Editing a nanobody against an Apiospora EthD domain-containing protein

The target, an EthD domain-containing protein from Apiospora: MPAVAFAAYPKGAQMNLEYYQTKHVPWVFGLWQPYAKAYRLLQGGADSPYEVIIEIDLDHADDLAKANAQLTPEQAQAMQDDLANYSQKPPVFWVTDVVKTGSNSSTA

The starting binder, a nanobody (VHH): QLQLVESGGGLVQAGGSMRLSCAASGSILFSYLGWHRQAPGKQRELVAAINWDGTELDDSVKGRFTISRDNTKNTVYLQMNSLKVEDTAVYYCARKNVYFPLATYWGQGTQVTVSS

Computed backbone of the complex, before any changes:
Amino acid sequence: MPAVAFAAYPKGAQMNLEYYQTKHVPWVFGLWQPYAKAYRLLQGGADSPYEVIIEIDLDHADDLAKANAQLTPEQAQAMQDDLANYSQKPPVFWVTDVVKTGSNSSTA
Amino acid sequence: QLQLVESGGGLVQAGGSMRLSCAASGSILFSYLGWHRQAPGKQRELVAAINWDGTELDDSVKGRFTISRDNTKNTVYLQMNSLKVEDTAVYYCARKNVYFPLATYWGQGTQVTVSS
């Protein structure tokens, strides 16, 4: 069953978004191969409780755990340590199953 | 290495004090760290936890135990005062990093024995 992993940074994280999207995300996405398939980087609006959200597409819900299990201890620590280079607050992580996908068709 | 090295356990008389230390191999700045204990024949239970925003203590140790950290030494401490025989257990340091929320990294454990 396809899945999506989320990392959500709360309001007040004061993120260095240029660093995050040009340095941190490409690096981590590469380390998570072959399990991480695609991502969407989302910026929250005024009413959002989150400043930034990233969605990561997976083939299976347990693929994030597999992606992390292939890392060396040094790689895992480096990923954790890099948080301070772009954020004042840590993210919340979770994974969901994709149970249905729909779209709106103008031909109907 | 993502290692946790515990120290400070041993034998102490009831009413005494002891400090446990847990040294981590990397930055603890955005880590959740905690002390758990397991007495013989009982399930492992959370005793105290600390993260970037604050601390939490189990009700059975409030007023007697304090958890603290030194970010420059990447070390978490459990100060145990007014120790009771029922505090006798193996104490484990545990770490969760925000990037790996499904993984808990455990220390080897240190024995605390409180004699009457």
């Amino acid at each position: 069953m396809p899945a999506v992993a989320f990392a959500a940074y709360p309001k007040g994280a004061q993120m260095n978004l240029e660093y995050y999207q040009t340095k941190h995300v490409p690096w981590v996405f590469g380390l998570w191969q072959p399990y991480a398939k695609a991502y969407r980087l989302l910026q929250g609006g005024a009413d959002s409780p989150y400043e930034v959200i990233i969605e990561i597409d997976l083939d299976h819900a347990d693929d994030l755990a597999k992606a992390n299990a292939q890392l060396t201890p040094e790689q895992a620590q480096a990923m954790q340590d890099d948080l301070a280079n772009y954020s004042q607050k840590p993210p919340v992580f979770w994974v969901t199953d994709v149970v249905k996908t729909g779209s709106n068709s103008s031909t109907a | 290495q993502l290692q946790l090295v515990e120290s400070g356990g041993g034998l102490v008389q009831a009413g005494g004090s002891m400090r446990l230390s847990c040294a981590a191999s990397g930055s603890i700045l955005f880590s959740y760290l905690g002390w758990h204990r397991q007495a013989p024949g009982k399930q492992r239970e959370l005793v105290a936890a600390i993260n970037w925003d604050g601390t939490e203590l189990d009700d059975s140790v409030k007023g007697r135990f304090t958890i603290s950290r030194d970010n420059t030494k990447n070390t978490v401490y459990l100060q145990m005062n007014s120790l009771k025989v029922e505090d006798t257990a193996v104490y484990y340091c545990a770490r969760k990093n925000v990037y790996f929320p499904l993984a808990t990294y455990w220390g080897q454990g240190t024995q605390v024995t409180v004699s009457s």

Numbering is sequential along each chain and follows no antibody scheme. The site combines helical target residues, including N68, Q77, Q80 and L83, with a loop around P90 and the strand residue F93. The binder meets it mainly through F30 in CDR1 and N97 to F100 in CDR3. All structures and binding outcomes here are computed predictions, not measurements. Each round edits the best design so far, called the reference.

Round 1 makes F100Y in CDR3, where phenylalanine touches target N68, L71, A76 and M79. The edit is predicted to be affinity-neutral and is dropped. Tyrosine meets target A65 and forms a backbone hydrogen bond with N68, apparently an even trade.

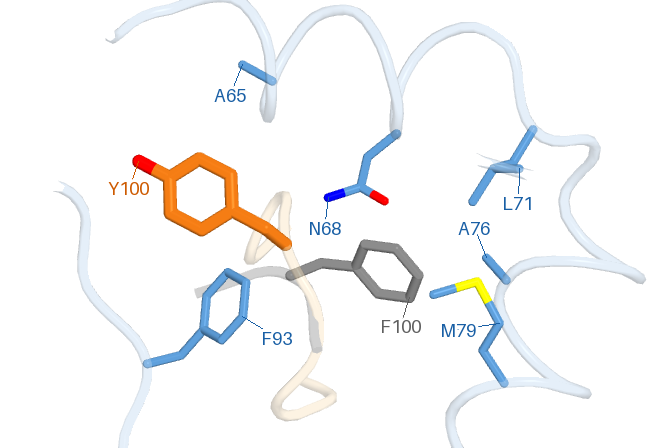
F100Y, with the old side chain gray, the new one orange, and target residues including A65, N68 and L71 blue. Throughout, dashed lines are the polar contacts of just the one model drawn; the description keeps to bonds found in a majority of the models.

Round 2 makes N97R in CDR3, where asparagine rests against target Q80. This is expected to leave the strength of the complex about unchanged, so the reference stays. Arginine keeps that contact and hydrogen-bonds to target Q77, perhaps gaining only enough to pay for immobilizing a flexible side chain.

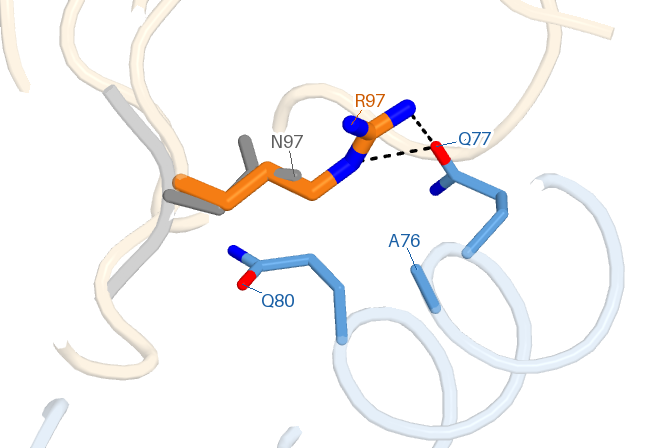
N97R beside target A76, Q77 and Q80.

Round 3 makes N97F, replacing the same asparagine beside target Q80. The prediction is an improvement, and this becomes the reference. Phenylalanine lies against target Q77 and Q80, although binder F30 loses its backbone hydrogen bond to Q80. The glutamines probably offer a surface that a flat ring covers well.

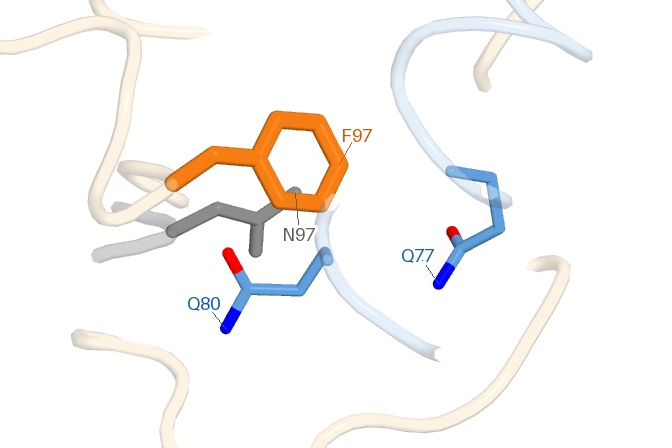
N97F beside target Q77 and Q80.

Round 4 makes Y99F in CDR3. The tyrosine hydrogen-bonds to target H24 and Y86 and touches W32, M79 and F93. Once edited, the binder is predicted to grip about as tightly as the reference, which stays. The hydroxyl's bonds vanish, and the ring sits among target M79, L83, P91 and F93, where nonpolar contact seems to compensate.

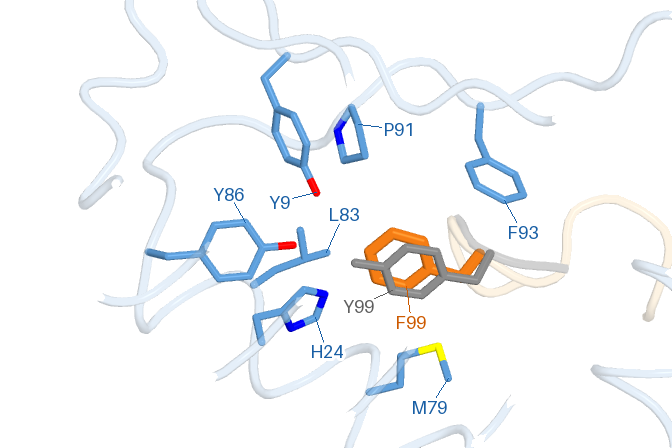
Y99F among target H24, M79, L83, Y86 and F93.

Round 5 makes P101G+L102E in CDR3. The proline touches target F93, while the leucine has no lasting contact. This binder is predicted to engage less tightly than the reference and is dropped. Neither new residue holds the target, and binder Y99 loses target W32 and F93. Glycine may loosen the loop, but its effect cannot be separated from that of the added charge.

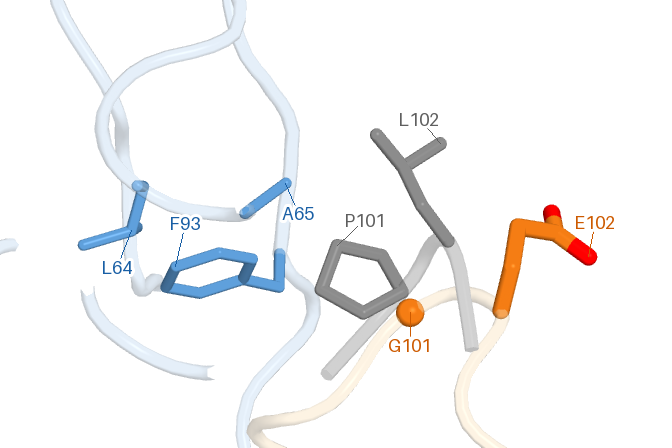
P101G+L102E with target L64, A65 and F93.

Round 6 makes Y99T, replacing the ring among target H24, W32, M79 and F93. Set against the reference, its predicted binding is inferior, so tyrosine stays. Threonine reaches only target M79, and binder V98 loses target L83 and P91. Since phenylalanine is tolerated here, the missing ring is the likely cost.

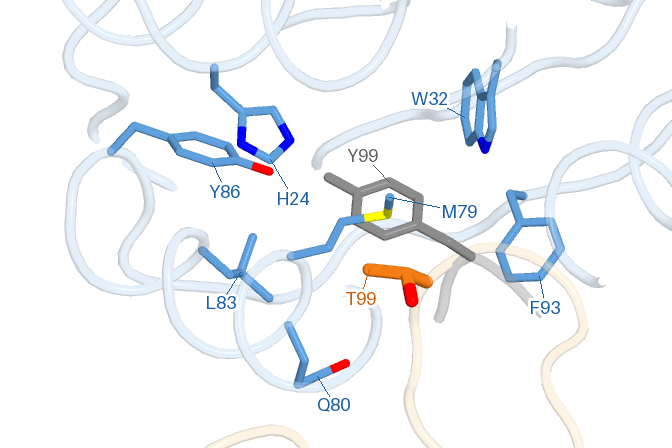
Y99T among target H24, W32, M79 and F93.

Round 7 makes G26T in CDR1, where glycine only grazes target Q77. The edit is predicted to reduce affinity and is dropped. Threonine touches and hydrogen-bonds to that glutamine, while binder P101 loses target F93. A local gain may be outweighed by a shift elsewhere.

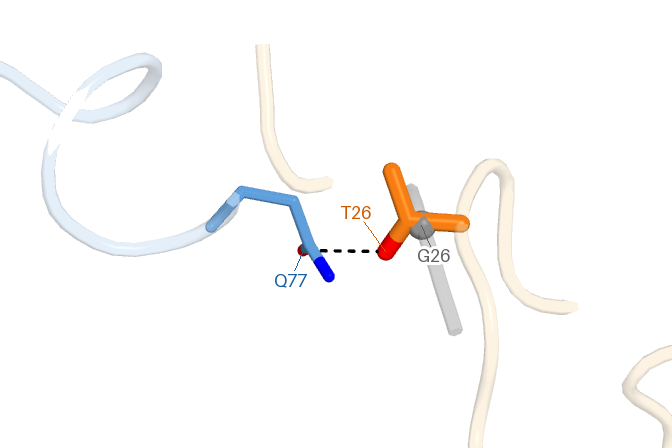
G26T beside target Q77.

Round 8 makes F30S+F97M. Binder F30 lies against target L83, A84 and Q88 to P90, and binder F97 against target Q77 and Q80. The pair is expected to weaken the complex greatly and is discarded. No reliable bound arrangement emerges, so new contacts cannot be read. Losing both rings plausibly removes too much support, but neither edit can be blamed alone.

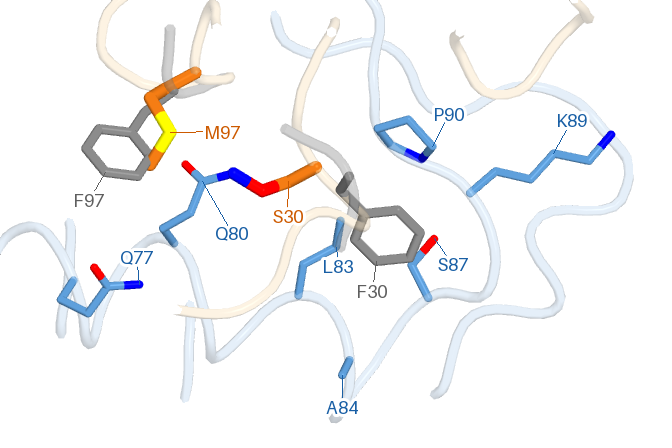
F30S+F97M with target Q77, Q80, L83 and P90.

Round 9 makes F100Q, where phenylalanine now touches target N68, L71 and A76. The computed result is an improvement, and the edit joins N97F in the reference. Glutamine touches only target N68, so the contacts do not explain the gain. A neutral amide may simply suit this neighbor.

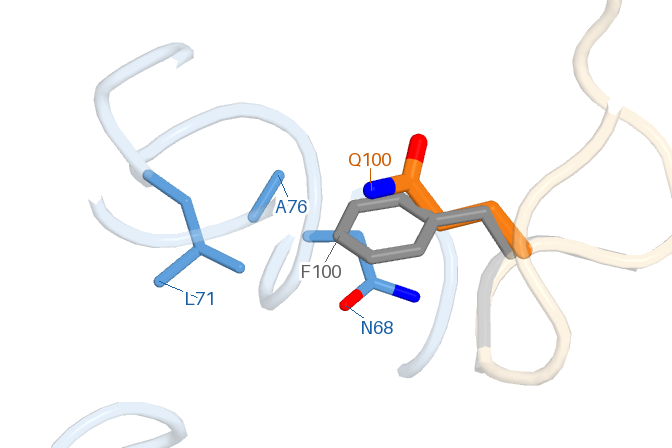
F100Q beside target N68, L71 and A76.

Round 10 makes F30M, replacing the ring against target L83 and Q88 to P90. With this edit, the binder is predicted to grip more loosely, so the reference stays. Methionine touches target L83, A84, K89 and P90. It covers similar ground, but a flexible chain probably fits less snugly than a rigid ring.

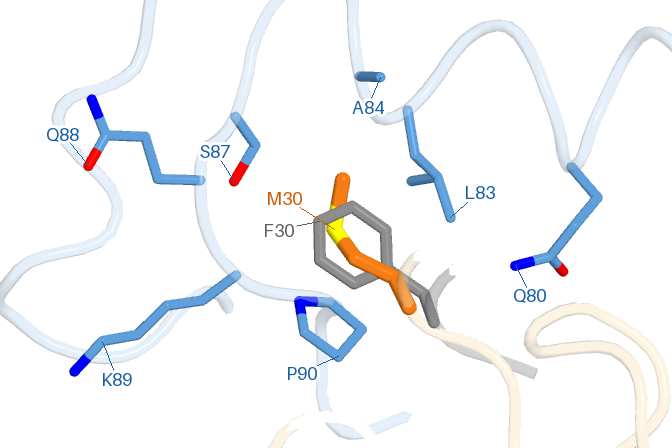
F30M beside target L83, A84, K89 and P90.

Round 11 makes F30R at the same patch, between target L83 and P90. This binder is predicted to engage far less tightly and is discarded. Arginine touches target L83 and A84 and has a backbone hydrogen bond to Q80, but loses Q88 to P90. A charged group likely suits this largely nonpolar surface poorly.

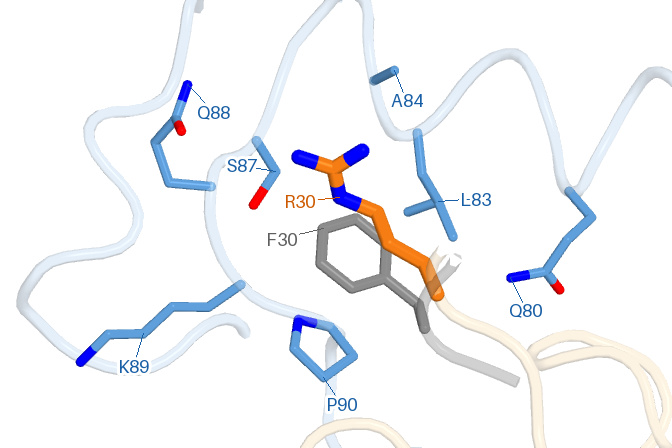
F30R with target Q80, L83, A84 and P90.

Round 12 makes S31T+P101A. The CDR1 serine just brushes target Q80, and the proline rests on target F93. Compared with the reference, predicted binding is far inferior, and both edits are dropped. Threonine still only brushes target Q80, and alanine has no stable contact. Contacts gained by binder L2, F30 and F97 do not make up the loss. As in round 5, proline's removal is a plausible but unisolated cause.

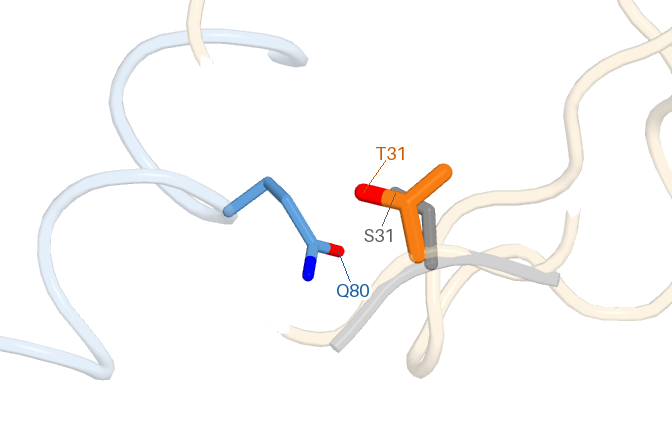
S31T beside target Q80.

Round 13 makes S27K+Y99F. The CDR1 serine has a backbone hydrogen bond to target Q77, and the tyrosine bonds to target H24 and Y86 amid W32, M79 and F93. The pair is predicted to enhance affinity and enters the reference. Lysine lies against target D81 with a backbone hydrogen bond, and their opposite charges may help. Phenylalanine touches target W32, M79, L83, P91 and F93. Binder F97 and Q100 both reach target A76, and Q100 gains a hydrogen bond to target N68. The neutral result for Y99F in round 4 points toward S27K, but the background has changed and the edits may cooperate.

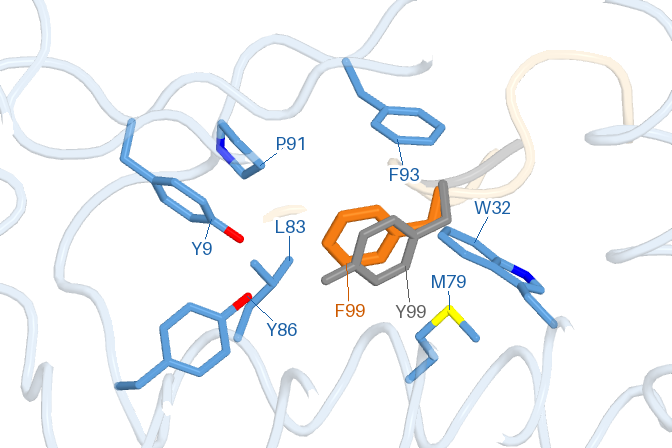
Y99F among target W32, M79, L83, P91 and F93.

Round 14 makes F97W+P101L. The phenylalanine covers target A76, Q77 and Q80, and the proline meets target F93. The pair is expected to weaken the complex greatly and is discarded. Both new residues keep those partners, and leucine adds target L64, yet binder V98 loses target L83 and binder F99 loses target W32 and F93. Extra bulk at either position may displace the residues between them.

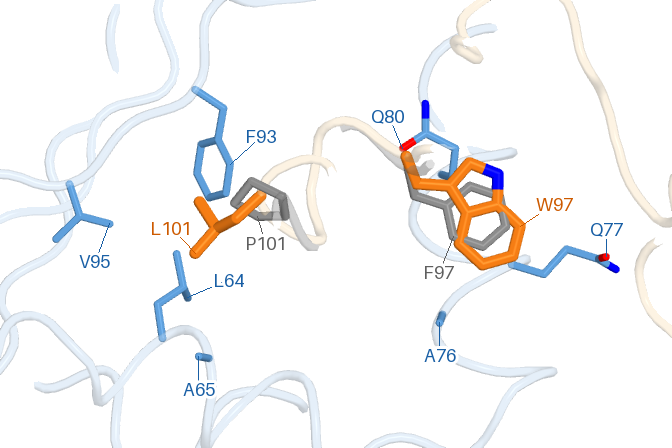
F97W+P101L with target L64, A76, Q77, Q80 and F93.

Round 15 makes Q100E, where glutamine hydrogen-bonds to target N68 and touches A76. The prediction is a regression, so glutamine stays. Glutamate still touches target N68 but loses the bond and A76. With shape nearly unchanged, the added charge or the missing hydrogen-bond donor is the likely cause.

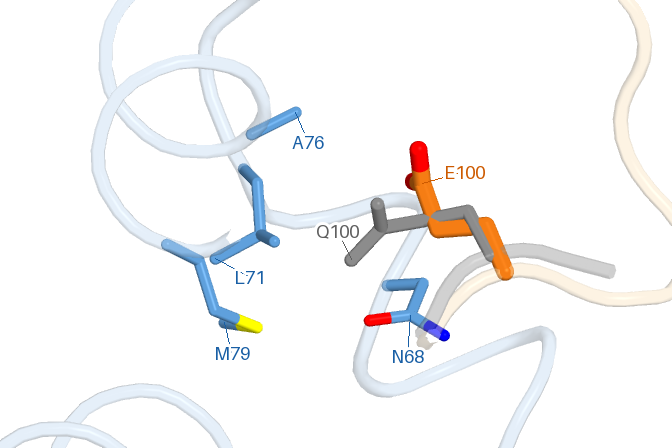
Q100E beside target N68, L71 and A76.

Round 16 makes F30D, where phenylalanine spans target L83, A84 and Q88 to P90. Once edited, the binder is predicted to grip far more loosely, and the reference stays. Aspartate merely skims target Q80, and binder K27 and Q100 lose contacts too. A short, charged side chain probably cannot replace the ring's packing, unsettling the wider interface.

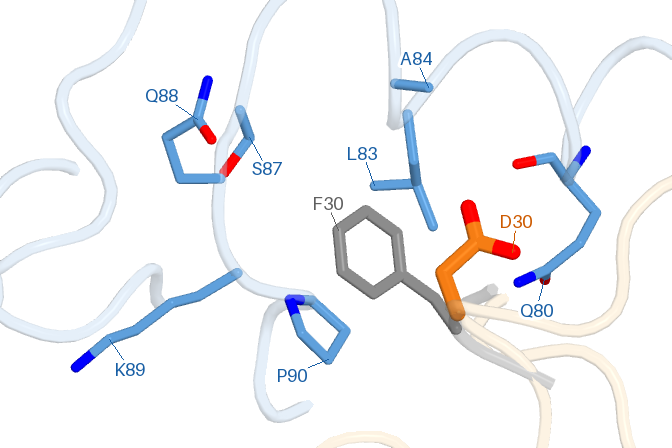
F30D with target Q80, L83, A84 and P90.

The best design comes from round 13 and carries S27K+N97F+Y99F+F100Q. It is predicted to bind far better than the start, with a confidently modelled interface.

Its sequence: QLQLVESGGGLVQAGGSMRLSCAASGKILFSYLGWHRQAPGKQRELVAAINWDGTELDDSVKGRFTISRDNTKNTVYLQMNSLKVEDTAVYYCARKFVFQPLATYWGQGTQVTVSS

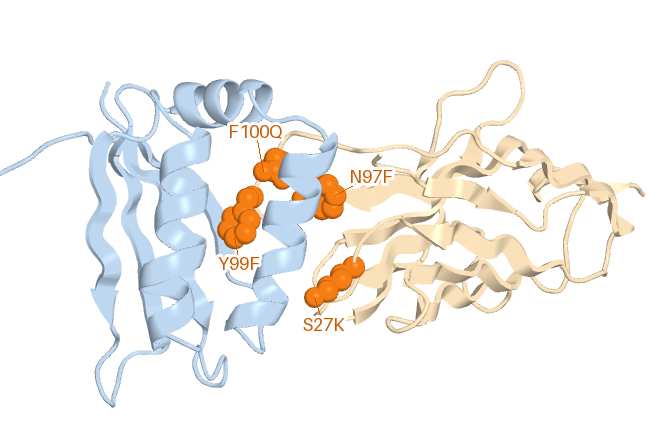
The final complex, with the target pale blue, the binder pale orange and the side chains that differ from the start as orange spheres.

Against this target, the predictions favor aromatic side chains at binder positions 30, 97 and 99. Position 30 prefers phenylalanine against target L83 and the P90 loop, with methionine worse and arginine or aspartate far worse. Position 97 favors phenylalanine across target Q77 and Q80. Position 99 needs a ring near target M79 and F93, though its hydroxyl appears optional. Between these last two, binder V98 holds a backbone hydrogen bond to target Q80.

Around that core, the predictions favor neutral glutamine at binder position 100, beside target N68, and, in combination with Y99F, lysine at 27, beside target D81. They also favor keeping binder G26 and P101, although the proline is only ever replaced alongside another edit. They disfavor charge at 30, an acid at 100, a small side chain at 99, and enlarging 97 and 101 together.